Biochemist: How does a small protein grip a largely helical patch where leucine and valine sit among asparagine, histidine and arginine? It has to cover greasy surface without stranding polar groups. That is the problem on our target, a glycosyl hydrolase-like 10 domain-containing protein from Enterobacterales.

The target sequence: MALAGAALIAAGMLFSCTSKAPKSLVTPPNAAAVKAGQAHREPVRGVWLTTVSRLDWPPVGSIIASTPESRITQQKLALIAKLDNLQRLGINTVFFQVKPDGTALWRSDILPWSDMLTGKIGEYPGYDPLQFMLDEAHKRGMKVHAWFNPYRVSVNTKPSTIAELNNTLTQVPASVFVLHRNWIRTASDRFVLDPGIPEARDWITSIVAEVVQNYPIDGVQFDDYFYTETASSPLNDNETFRRYGQGYASKGDWRRHNTQQLIARFPPPSKSSIRTSSLA

The starting minibinder: STWTLTADAPLDLEKPTSVRNGRFRLHLFDFTVDGVDLVLVIVEEGPGIEPNVWLPDNIPNYFDPKVDGDVIIATVRLDPDDDEEITLTLTRD

Structure prediction before any mutation:
Amino acid sequence: MALAGAALIAAGMLFSCTSKAPKSLVTPPNAAAVKAGQAHREPVRGVWLTTVSRLDWPPVGSIIASTPESRITQQKLALIAKLDNLQRLGINTVFFQVKPDGTALWRSDILPWSDMLTGKIGEYPGYDPLQFMLDEAHKRGMKVHAWFNPYRVSVNTKPSTIAELNNTLTQVPASVFVLHRNWIRTASDRFVLDPGIPEARDWITSIVAEVVQNYPIDGVQFDDYFYTETASSPLNDNETFRRYGQGYASKGDWRRHNTQQLIARFPPPSKSSIRTSSLA
Amino acid sequence: STWTLTADAPLDLEKPTSVRNGRFRLHLFDFTVDGVDLVLVIVEEGPGIEPNVWLPDNIPNYFDPKVDGDVIIATVRLDPDDDEEITLTLTRD
């Protein structure tokens, strides 16, 4: 593959190969060069590295380390070991879950630091996990896509979780749970943002833009937890539908439109890379 | 800006706290109304944006704030088994 052109630009602080979405190459200067570029393109061999509930990383035992230095060392070494193993297996791309819920695994002006790293929402983990992942993966010739769960705010609705979210009132930034309580719903026994609220979609757009602007990521992924609900824990968006759903034949059509509007904010590869794991 | 809280029931109010959170300003009201301890939060985002008003401990009872310019009138039920409602009024100074 030709060096992705203006590699800096095409590596792209943007979600996009938008720099090349327009077909300004109606007549490419050299058909053989174009063919060769396509022929050099490596197939994506990717792995999803899940951080929610510390499923794949960080190690659960790191949270109870006796010092922050020990926790940081354990977390960094575990990530390095994972990248070494993935490289040995021929994996060339990692989809790193940077937003597992309403918290961040990067330095954010919008989201508090994730408790996945420290056990406490808003506590600085002593290093930037996204930057560390990028540094170590790129050293190994591996790509990193920032992976977001768009609307999840918490992994449960337990009183202890509510208390922890409320305690972010004095933190900068505080949780969306306290800053935009009117966007909060329950679904699938979790706190989520109502995807039907236009301002909530704009807020998610700002979060993703922050990562794209500030980190040398190679792409953006959503899992499709856009409208997750169960029969025993449904999403009540009836008022939101009444407010914004006029002109749609059904709530389902309106919900699909809301998801499409968010996805359209992020031109390819984000459109082509959305993980479809939700009940959409 | 500052806000004043009043109620149509006996009210004992701590001095309100104001906290900056990025572009947001939060006003916390620790108070006792009709013998029940509550915290009320007003979240102001900026000019021309209606403030968001809520009670921290999940709203197990009815809490229905209505924002009209510089006045917020909220109805609350302290006991889910009792139809008695208390009106809270918040006025921007």
């Amino acid at each position: 593959m030709a060096l992705a052109g203006a590699a800096l630009i095409a590596a792209g602080m943007l979600f996009s190969c938008t720099s090349k979405a327009p077909k300004s190459l109606v007549t490419p200067p050299n058909a053989a060069a174009v063919k060769a570029g396509q022929a050099h393109r490596e197939p994506v061999r990717g792995v999803w590295l899940t951080t929610v509930s510390r499923l794949d990383w960080p190690p659960v035992g790191s949270i109870i380390a006796s010092t922050p230095e020990s926790r940081i060392t354990q977390q960094k070494l575990a990530l390095i070991a994972k990248l070494d193993n993935l490289q040995r297996l021929g994996i060339n791309t990692v989809f790193f879950q940077v937003k597992p819920d309403g918290t961040a695994l990067w330095r954010s002006d919008i989201l508090p630091w994730s408790d996945m790293l420290t056990g406490k929402i808003g506590e600085y983990p002593g290093y930037d996990p996204l930057q560390f992942m990028l540094d170590e993966a790129h050293k190994r010739g591996m790509k990193v896509h920032a992976w977001f769960n768009p609307y999840r705010v918490s992994v449960n609705t337990k009183p202890s979780t509510i208390a922890e979210l409320n305690n972010t009132l004095t933190q900068v930034p505080a949780s969306v749970f306290v800053l935009h309580r009117n966007w909060i719903r329950t679904a699938s026994d979790r706190f989520v943002l109502d995807p039907g609220i236009p301002e909530a979609r704009d807020w998610i757009t700002s979060i993703v833009a922050e990562v794209v602007q500030n980190y040398p990521i190679d792409g953006v992924q959503f899992d499709d937890y856009f409208y997750t609900e169960t029969a025993s824990s449904p999403l009540n968006d009836n008022e939101t539908f009444r407010r914004y759903g006029q002109g749609y034949a059904s709530k389902g059509d309106w919900r699909r439109h809301n998801t499409q509007q968010l996805i359209a904010r992020f031109p390819p590869p984000s459109k082509s890379s959305i993980r479809t794991s939700s009940l959409a | 800006s500052t806000w004043t809280l009043t109620a149509d029931a006996p009210l004992d109010l701590e001095k309100p706290t104001s906290v900056r959170n990025g572009r947001f300003r939060l006003h916390l009201f620790d108070f006792t109304v009709d013998g029940v301890d509550l915290v009320l939060v007003i979240v102001e985002e900026g000019p021309g944006i209606e403030p968001n008003v809520w009670l921290p401990d999940n709203i197990p009872n009815y809490f229905d704030p209505k924002v009209d310019g510089d006045v917020i009138i909220a109805t609350v039920r302290l006991d889910p088994d009792d139809d008695e409602e208390i009106t809270l009024t918040l006025t921007r100074d």

Structural biologist: Every structure and effect here comes from computational prediction, not measurement. The binder has 93 residues, so any higher residue number is the target's. Each variant is built on, and compared with, the best design so far, the template.

Biochemist: Is p.Phe24Arg + p.Leu26Val + p.Trp54Tyr a stronger binder than the start, or a weaker one?

Structural biologist: A much weaker one, by prediction. On the template's strands, Phe24 rests against Leu179 and His180, Leu26 against Leu169, and Trp54 against Leu169, Val178 and Arg181. The variant cannot be placed reliably. Lost hydrophobic cover is a plausible cause, but no single mutation can be blamed.

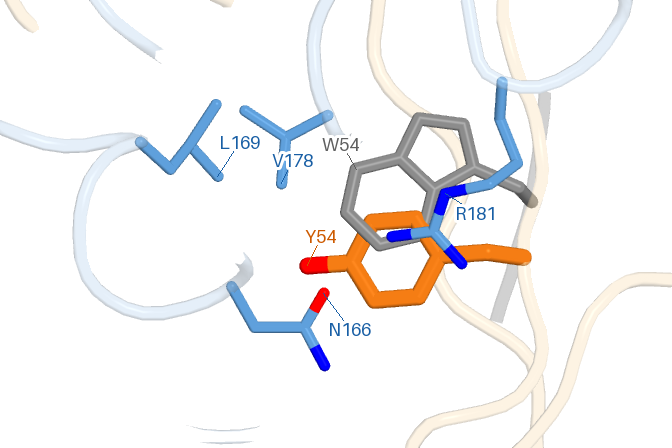
Binder p.Trp54Tyr near target Leu169, Val178 and Arg181, with the old side chain gray, the new one orange and target residues blue. Here and below, any dashes link polar atoms that lie close in one sampled model; the text goes by what most predictions agree on, which may be fewer bonds.

Biochemist: What happens to binding with p.Tyr62Pro + p.Ile73Thr?

Structural biologist: It is predicted to improve, and this becomes the template. Neither position touches the target steadily, before or after, but binder Ile59 now settles against Phe177, Arg181 and Phe191. Proline restricts the backbone and might shape that loop, though its effect isn't separated from Thr73's.

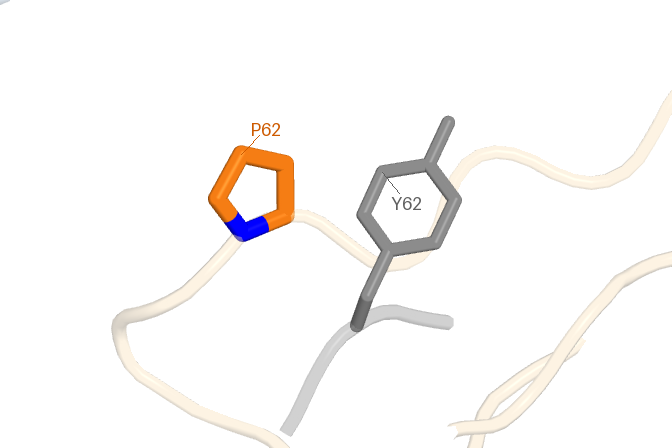
Binder p.Tyr62Pro, with the old binder laid onto the new pose and no target residue close enough to draw.

Biochemist: Might p.Thr2Asp + p.Pro56Ala + p.Ala74Val bind more poorly?

Structural biologist: No, predicted binding is similar, so the template stays. Positions 2 and 74 make no lasting contact. Pro56 only grazes the target, whereas Ala56 hydrogen-bonds to Asn166 through its backbone. Binder Asn21 and Trp54 also gain contacts, but Ile59 loses Arg181, so the changes may cancel.

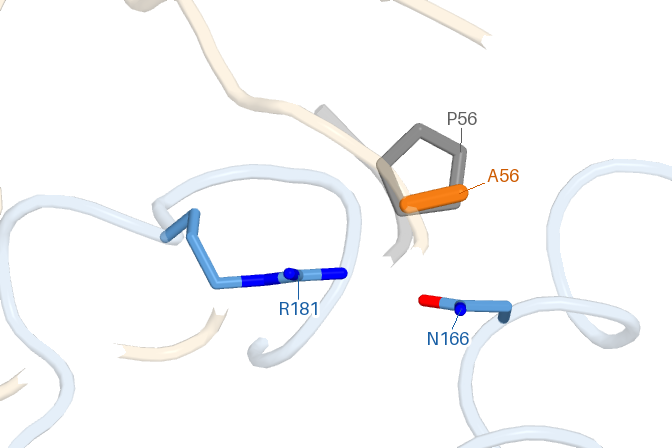
Binder p.Pro56Ala with target Asn166 and Arg181.

Biochemist: What is the expected outcome of p.Phe24Trp + p.Leu28Met?

Structural biologist: Probably greatly diminished binding. Phe24 lies against Leu179 and His180, and Leu28 against Leu169, but the variant has no dependable pose. Both replacements remain hydrophobic, so the trouble may be shape, either the larger indole or the more flexible methionine.

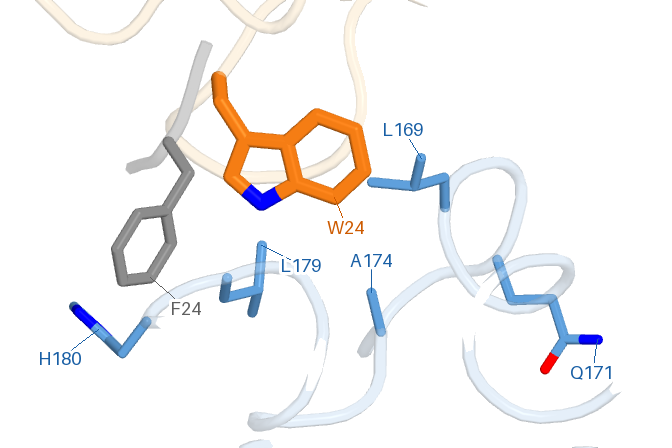
Binder p.Phe24Trp with target Leu169, Leu179 and His180.

Biochemist: Up, down or flat: how does p.Phe24Arg + p.Asn52Thr + p.Pro60Phe affect binding?

Structural biologist: Sharply down, in the prediction. In the template, Asn52 meets Asn182 and Pro60 brushes Thr186. No convincing complex emerges for the variant. Arginine again replaces the ring beside Leu179, where a charge may be unwelcome, but its companions could matter too.

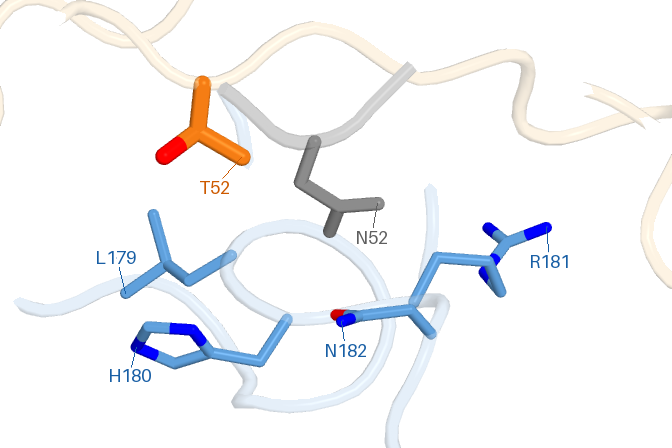
Binder p.Asn52Thr with target His180, Arg181 and Asn182.

Biochemist: Does p.Phe24Tyr + p.Trp54Tyr + p.Pro56Lys sacrifice binding strength?

Structural biologist: No, predicted strength improves, and all three are carried forward. Tyr24 keeps the packing against Leu179 and His180 and adds a hydrogen bond to His180. Tyr54, like tryptophan, bonds to the Val178 backbone and lies against Val178 and Arg181. Lys56 goes beyond proline's light touch, making backbone hydrogen bonds to Asn166 and Arg181 and leaning on Asn166 and Leu169. Together they seem to add polar bonds while preserving nonpolar cover.

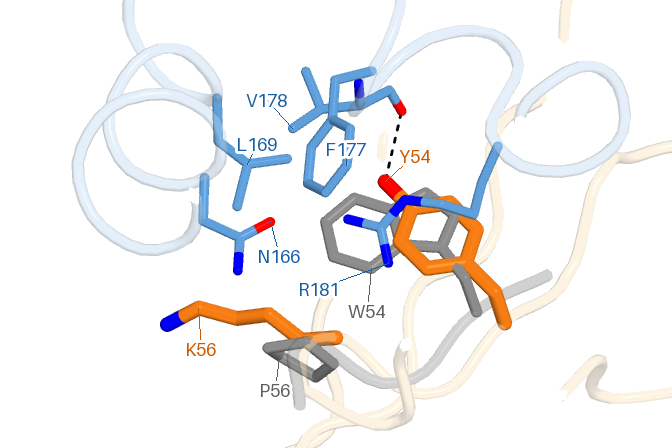
Binder p.Trp54Tyr + p.Pro56Lys with target Asn166, Leu169, Val178 and Arg181.

Biochemist: Which better describes p.Arg20Ile + p.Tyr24Ile + p.Asn52Trp, stronger or weaker?

Structural biologist: Neither; modelled binding is about equivalent, and the template stands. Position 20 skims Val172 either way. Ile24 keeps the packing but loses the His180 bond, while Trp52 trades a hydrogen bond to Asn182 for contact across His180, Arg181 and Asn182. Broader packing may offset the lost bonds.

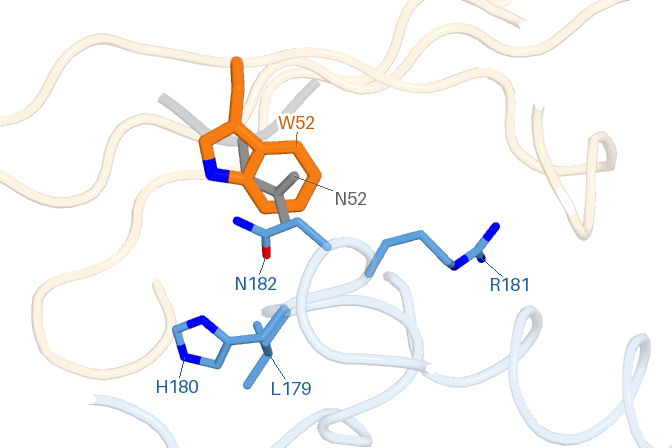
Binder p.Asn52Trp with target His180, Arg181 and Asn182.

Biochemist: What happens if we go with p.Arg23Asn + p.Asp57Ala?

Structural biologist: Predicted binding gets much weaker, with no trustworthy pose. Arg23 has no steady target partner, whereas Asp57 hydrogen-bonds to Asn166. Alanine's methyl group cannot accept such a bond, making it the likelier, though unproven, cause.

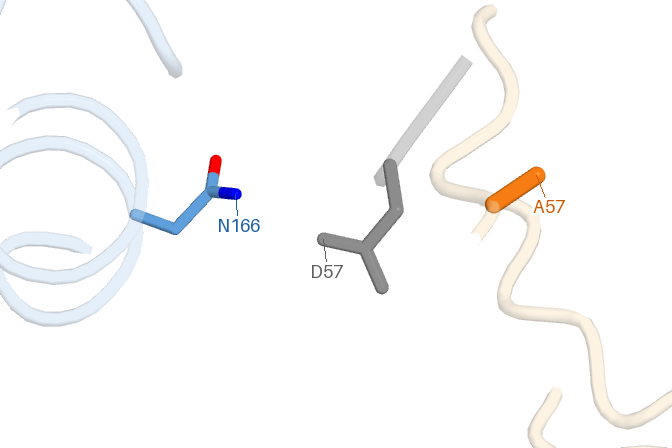
Binder p.Asp57Ala near target Asn166, with the variant laid onto the template's pose.

Biochemist: Might p.Leu55Tyr + p.Ile59Val bind more poorly?

Structural biologist: Yes, far poorer binding is expected. Leu55 only brushes Arg181, but Ile59 nestles among Ile162, Phe177, Arg181 and Phe191. Valine, one carbon shorter, may underfill that cluster, or tyrosine may crowd its neighbors. The variant's placement is too uncertain to tell.

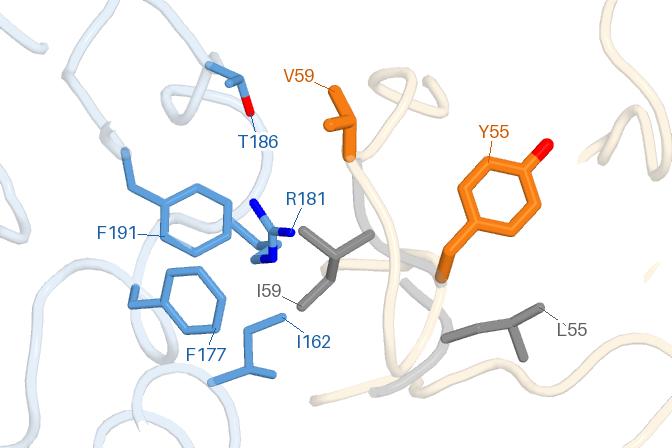
Binder p.Leu55Tyr + p.Ile59Val with target Ile162, Phe177, Arg181 and Phe191.

Biochemist: What should we expect from p.Arg23Lys + p.Tyr54Arg?

Structural biologist: Probably a large loss of binding. Position 23 still has no steady contact. Arg54 retains the bond to the Val178 backbone but stops packing against that valine, and it puts a positive charge against Arg181. Lost cover and repulsion are reasonable explanations.

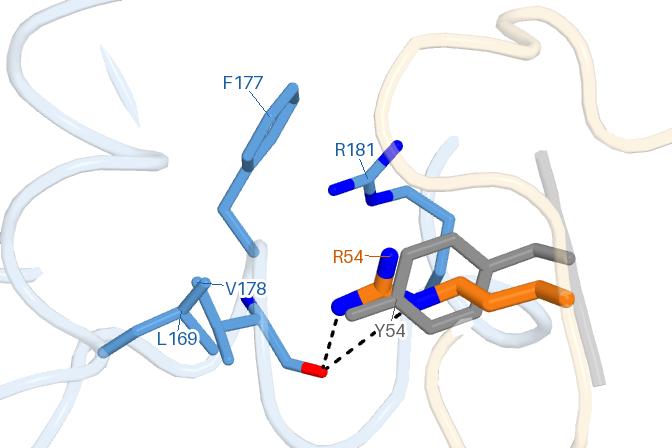
Binder p.Tyr54Arg with target Val178 and Arg181.

Biochemist: Up, down or flat for p.Leu26Ile + p.Tyr54Asp + p.Asp57Ser?

Structural biologist: Far down, as computed. Asp54 forms a salt bridge with Arg181 but gives up both packing and bonding with Val178. Position 26 shifts from Leu179 to Leu169, Ser57 reaches Asn166 through its backbone, and binder Lys56 loses its backbone bonds. Pairing charges apparently cannot make up for the losses.

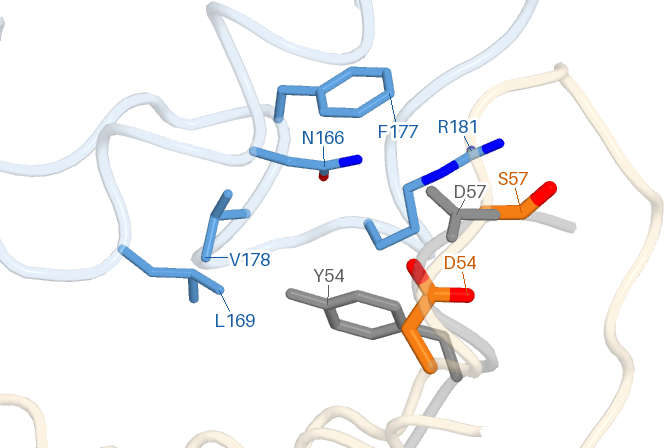
Binder p.Tyr54Asp + p.Asp57Ser with target Asn166, Val178 and Arg181.

Biochemist: Does p.Asn52Gly + p.Lys56Ala cost binding strength?

Structural biologist: Yes, a great deal of predicted strength, and the pose becomes unreliable. Glycine removes the side chain that meets Asn182 and may loosen the strand. Alanine lacks lysine's reach along Asn166 and Leu169. It was tolerated earlier, but there it replaced proline.

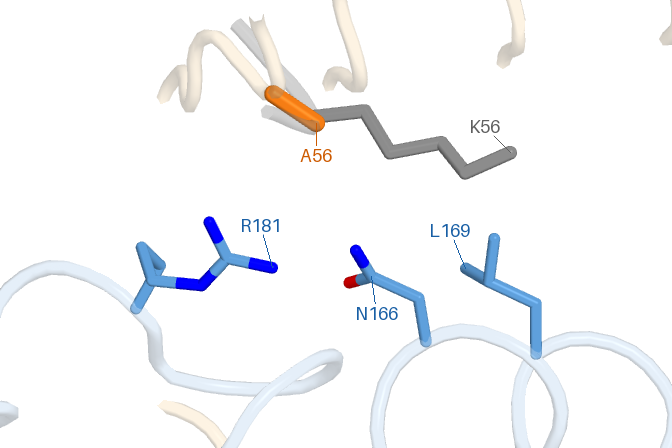
Binder p.Lys56Ala, laid onto the template's pose, with target Asn166, Leu169 and Arg181.

Biochemist: Is p.Val19Thr + p.Leu26Ile stronger or weaker than the template?

Structural biologist: Stronger, by prediction, and it becomes the template. Val19 skims Leu169 and Thr170, while Thr19 has no steady contact. Position 26 again moves from Leu179 to Leu169, and binder Asn21 loses its packing against Leu179. Beta-branched isoleucine suits a strand, but the contacts don't clearly explain the gain, and neither mutation is tested alone.

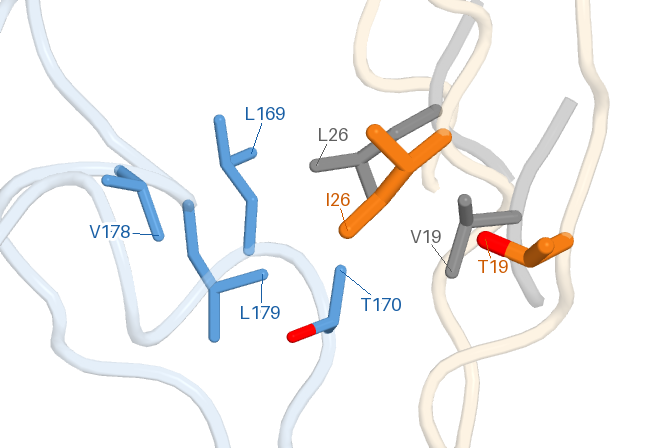
Binder p.Val19Thr + p.Leu26Ile with target Leu169, Thr170 and Leu179.

Biochemist: What happens with p.Tyr24Arg + p.Tyr54Val + p.Lys56Ala?

Structural biologist: Modelled binding gets far weaker, leaving no credible arrangement. The rings that cover Leu179 and Val178 both go, along with the lysine chain beside Leu169. That probably strips too much surface at once.

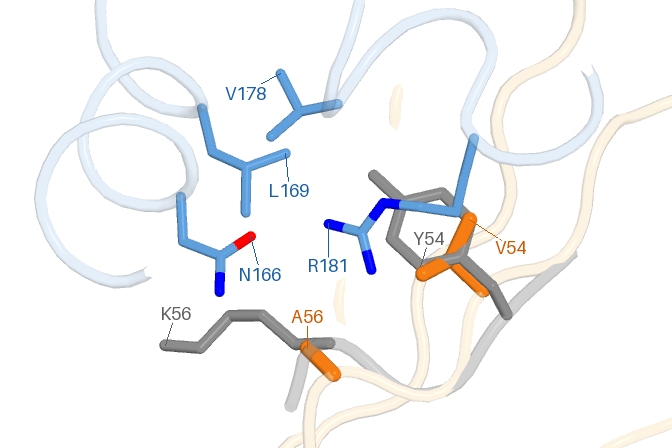
Binder p.Tyr54Val + p.Lys56Ala, laid onto the template's pose, with target Asn166, Leu169, Val178 and Arg181.

Biochemist: Might p.Val41Arg + p.Lys56Leu be a poorer binder?

Structural biologist: Yes, much poorer binding is expected, with no clear pose. Val41 sits at the edge of Leu169, where a long, charged arginine may fit badly. Leucine could in principle keep Lys56's backbone bonds, but its branched shape may pack differently.

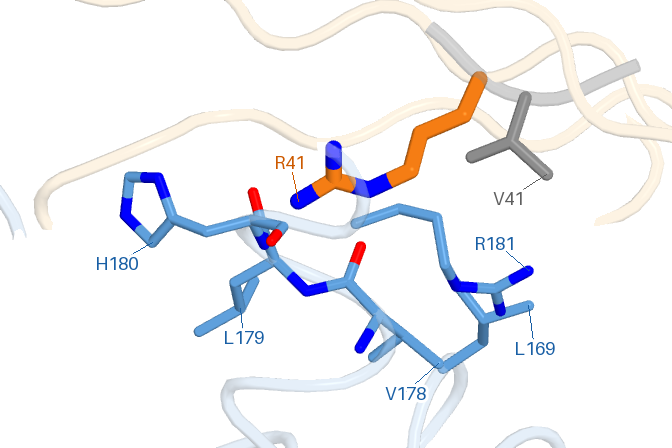
Binder p.Val41Arg, laid onto the template's pose, with target Leu169, Val178 and Leu179.

Biochemist: What is the expected outcome of p.Asn21Tyr + p.Lys56Leu?

Structural biologist: Probably severely diminished binding. Asn21 hydrogen-bonds to the Gln171 backbone in a target loop, a fit that bulky tyrosine may not reproduce. The pose is again uncertain, and Leu56, shared with the previous variant, could also be responsible.

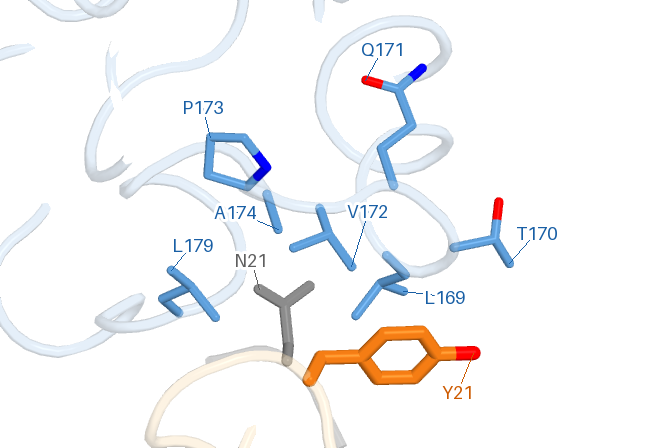
Binder p.Asn21Tyr with target Gln171, Val172, Pro173 and Ala174.

Biochemist: Which design comes out best overall?

Structural biologist: The one carrying p.Val19Thr + p.Phe24Tyr + p.Leu26Ile + p.Trp54Tyr + p.Pro56Lys + p.Tyr62Pro + p.Ile73Thr. It is predicted to bind far better than the start, with a confidently modelled interface.

Its sequence: STWTLTADAPLDLEKPTSTRNGRYRIHLFDFTVDGVDLVLVIVEEGPGIEPNVYLKDNIPNPFDPKVDGDVITATVRLDPDDDEEITLTLTRD

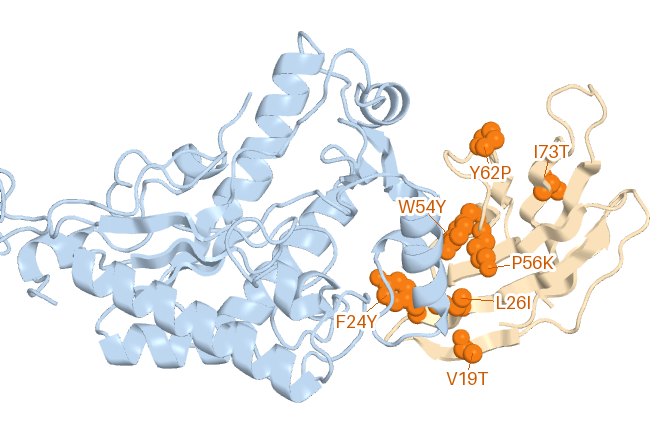
The final complex, with the target pale blue, the binder pale orange and side chains that differ from the start as orange spheres.

Biochemist: So what does this target want from a binder?

Structural biologist: The predictions favor hydrophobic cover edged with hydrogen bonds. At binder position 54, that means an aromatic donor, tyrosine or tryptophan, lying against Val178 and Arg181 and bonding to the Val178 backbone. Position 24 suits a moderately large, uncharged side chain over Leu179, with tyrosine also bonding to His180. Aliphatic Ile26 and Val43 cover Leu169 and Leu179, while Ile59 fills the cluster around Phe177 and Phe191.

Around them, the favored design has Lys56 and Asp57 engaging Asn166, Asn21 at the Gln171 backbone, and Asn52 at Asn182, although tryptophan is tolerated at 52 in one combination. It also keeps Pro62 and Thr73, which help as a pair without steady target contact.

The predictions disfavor variants with arginine or tryptophan at 24, a charged or small residue at 54, a shortened side chain at 57 or 59, or alanine or leucine in place of Lys56. Each of those came with other mutations, so these cautions are inferences from combinations.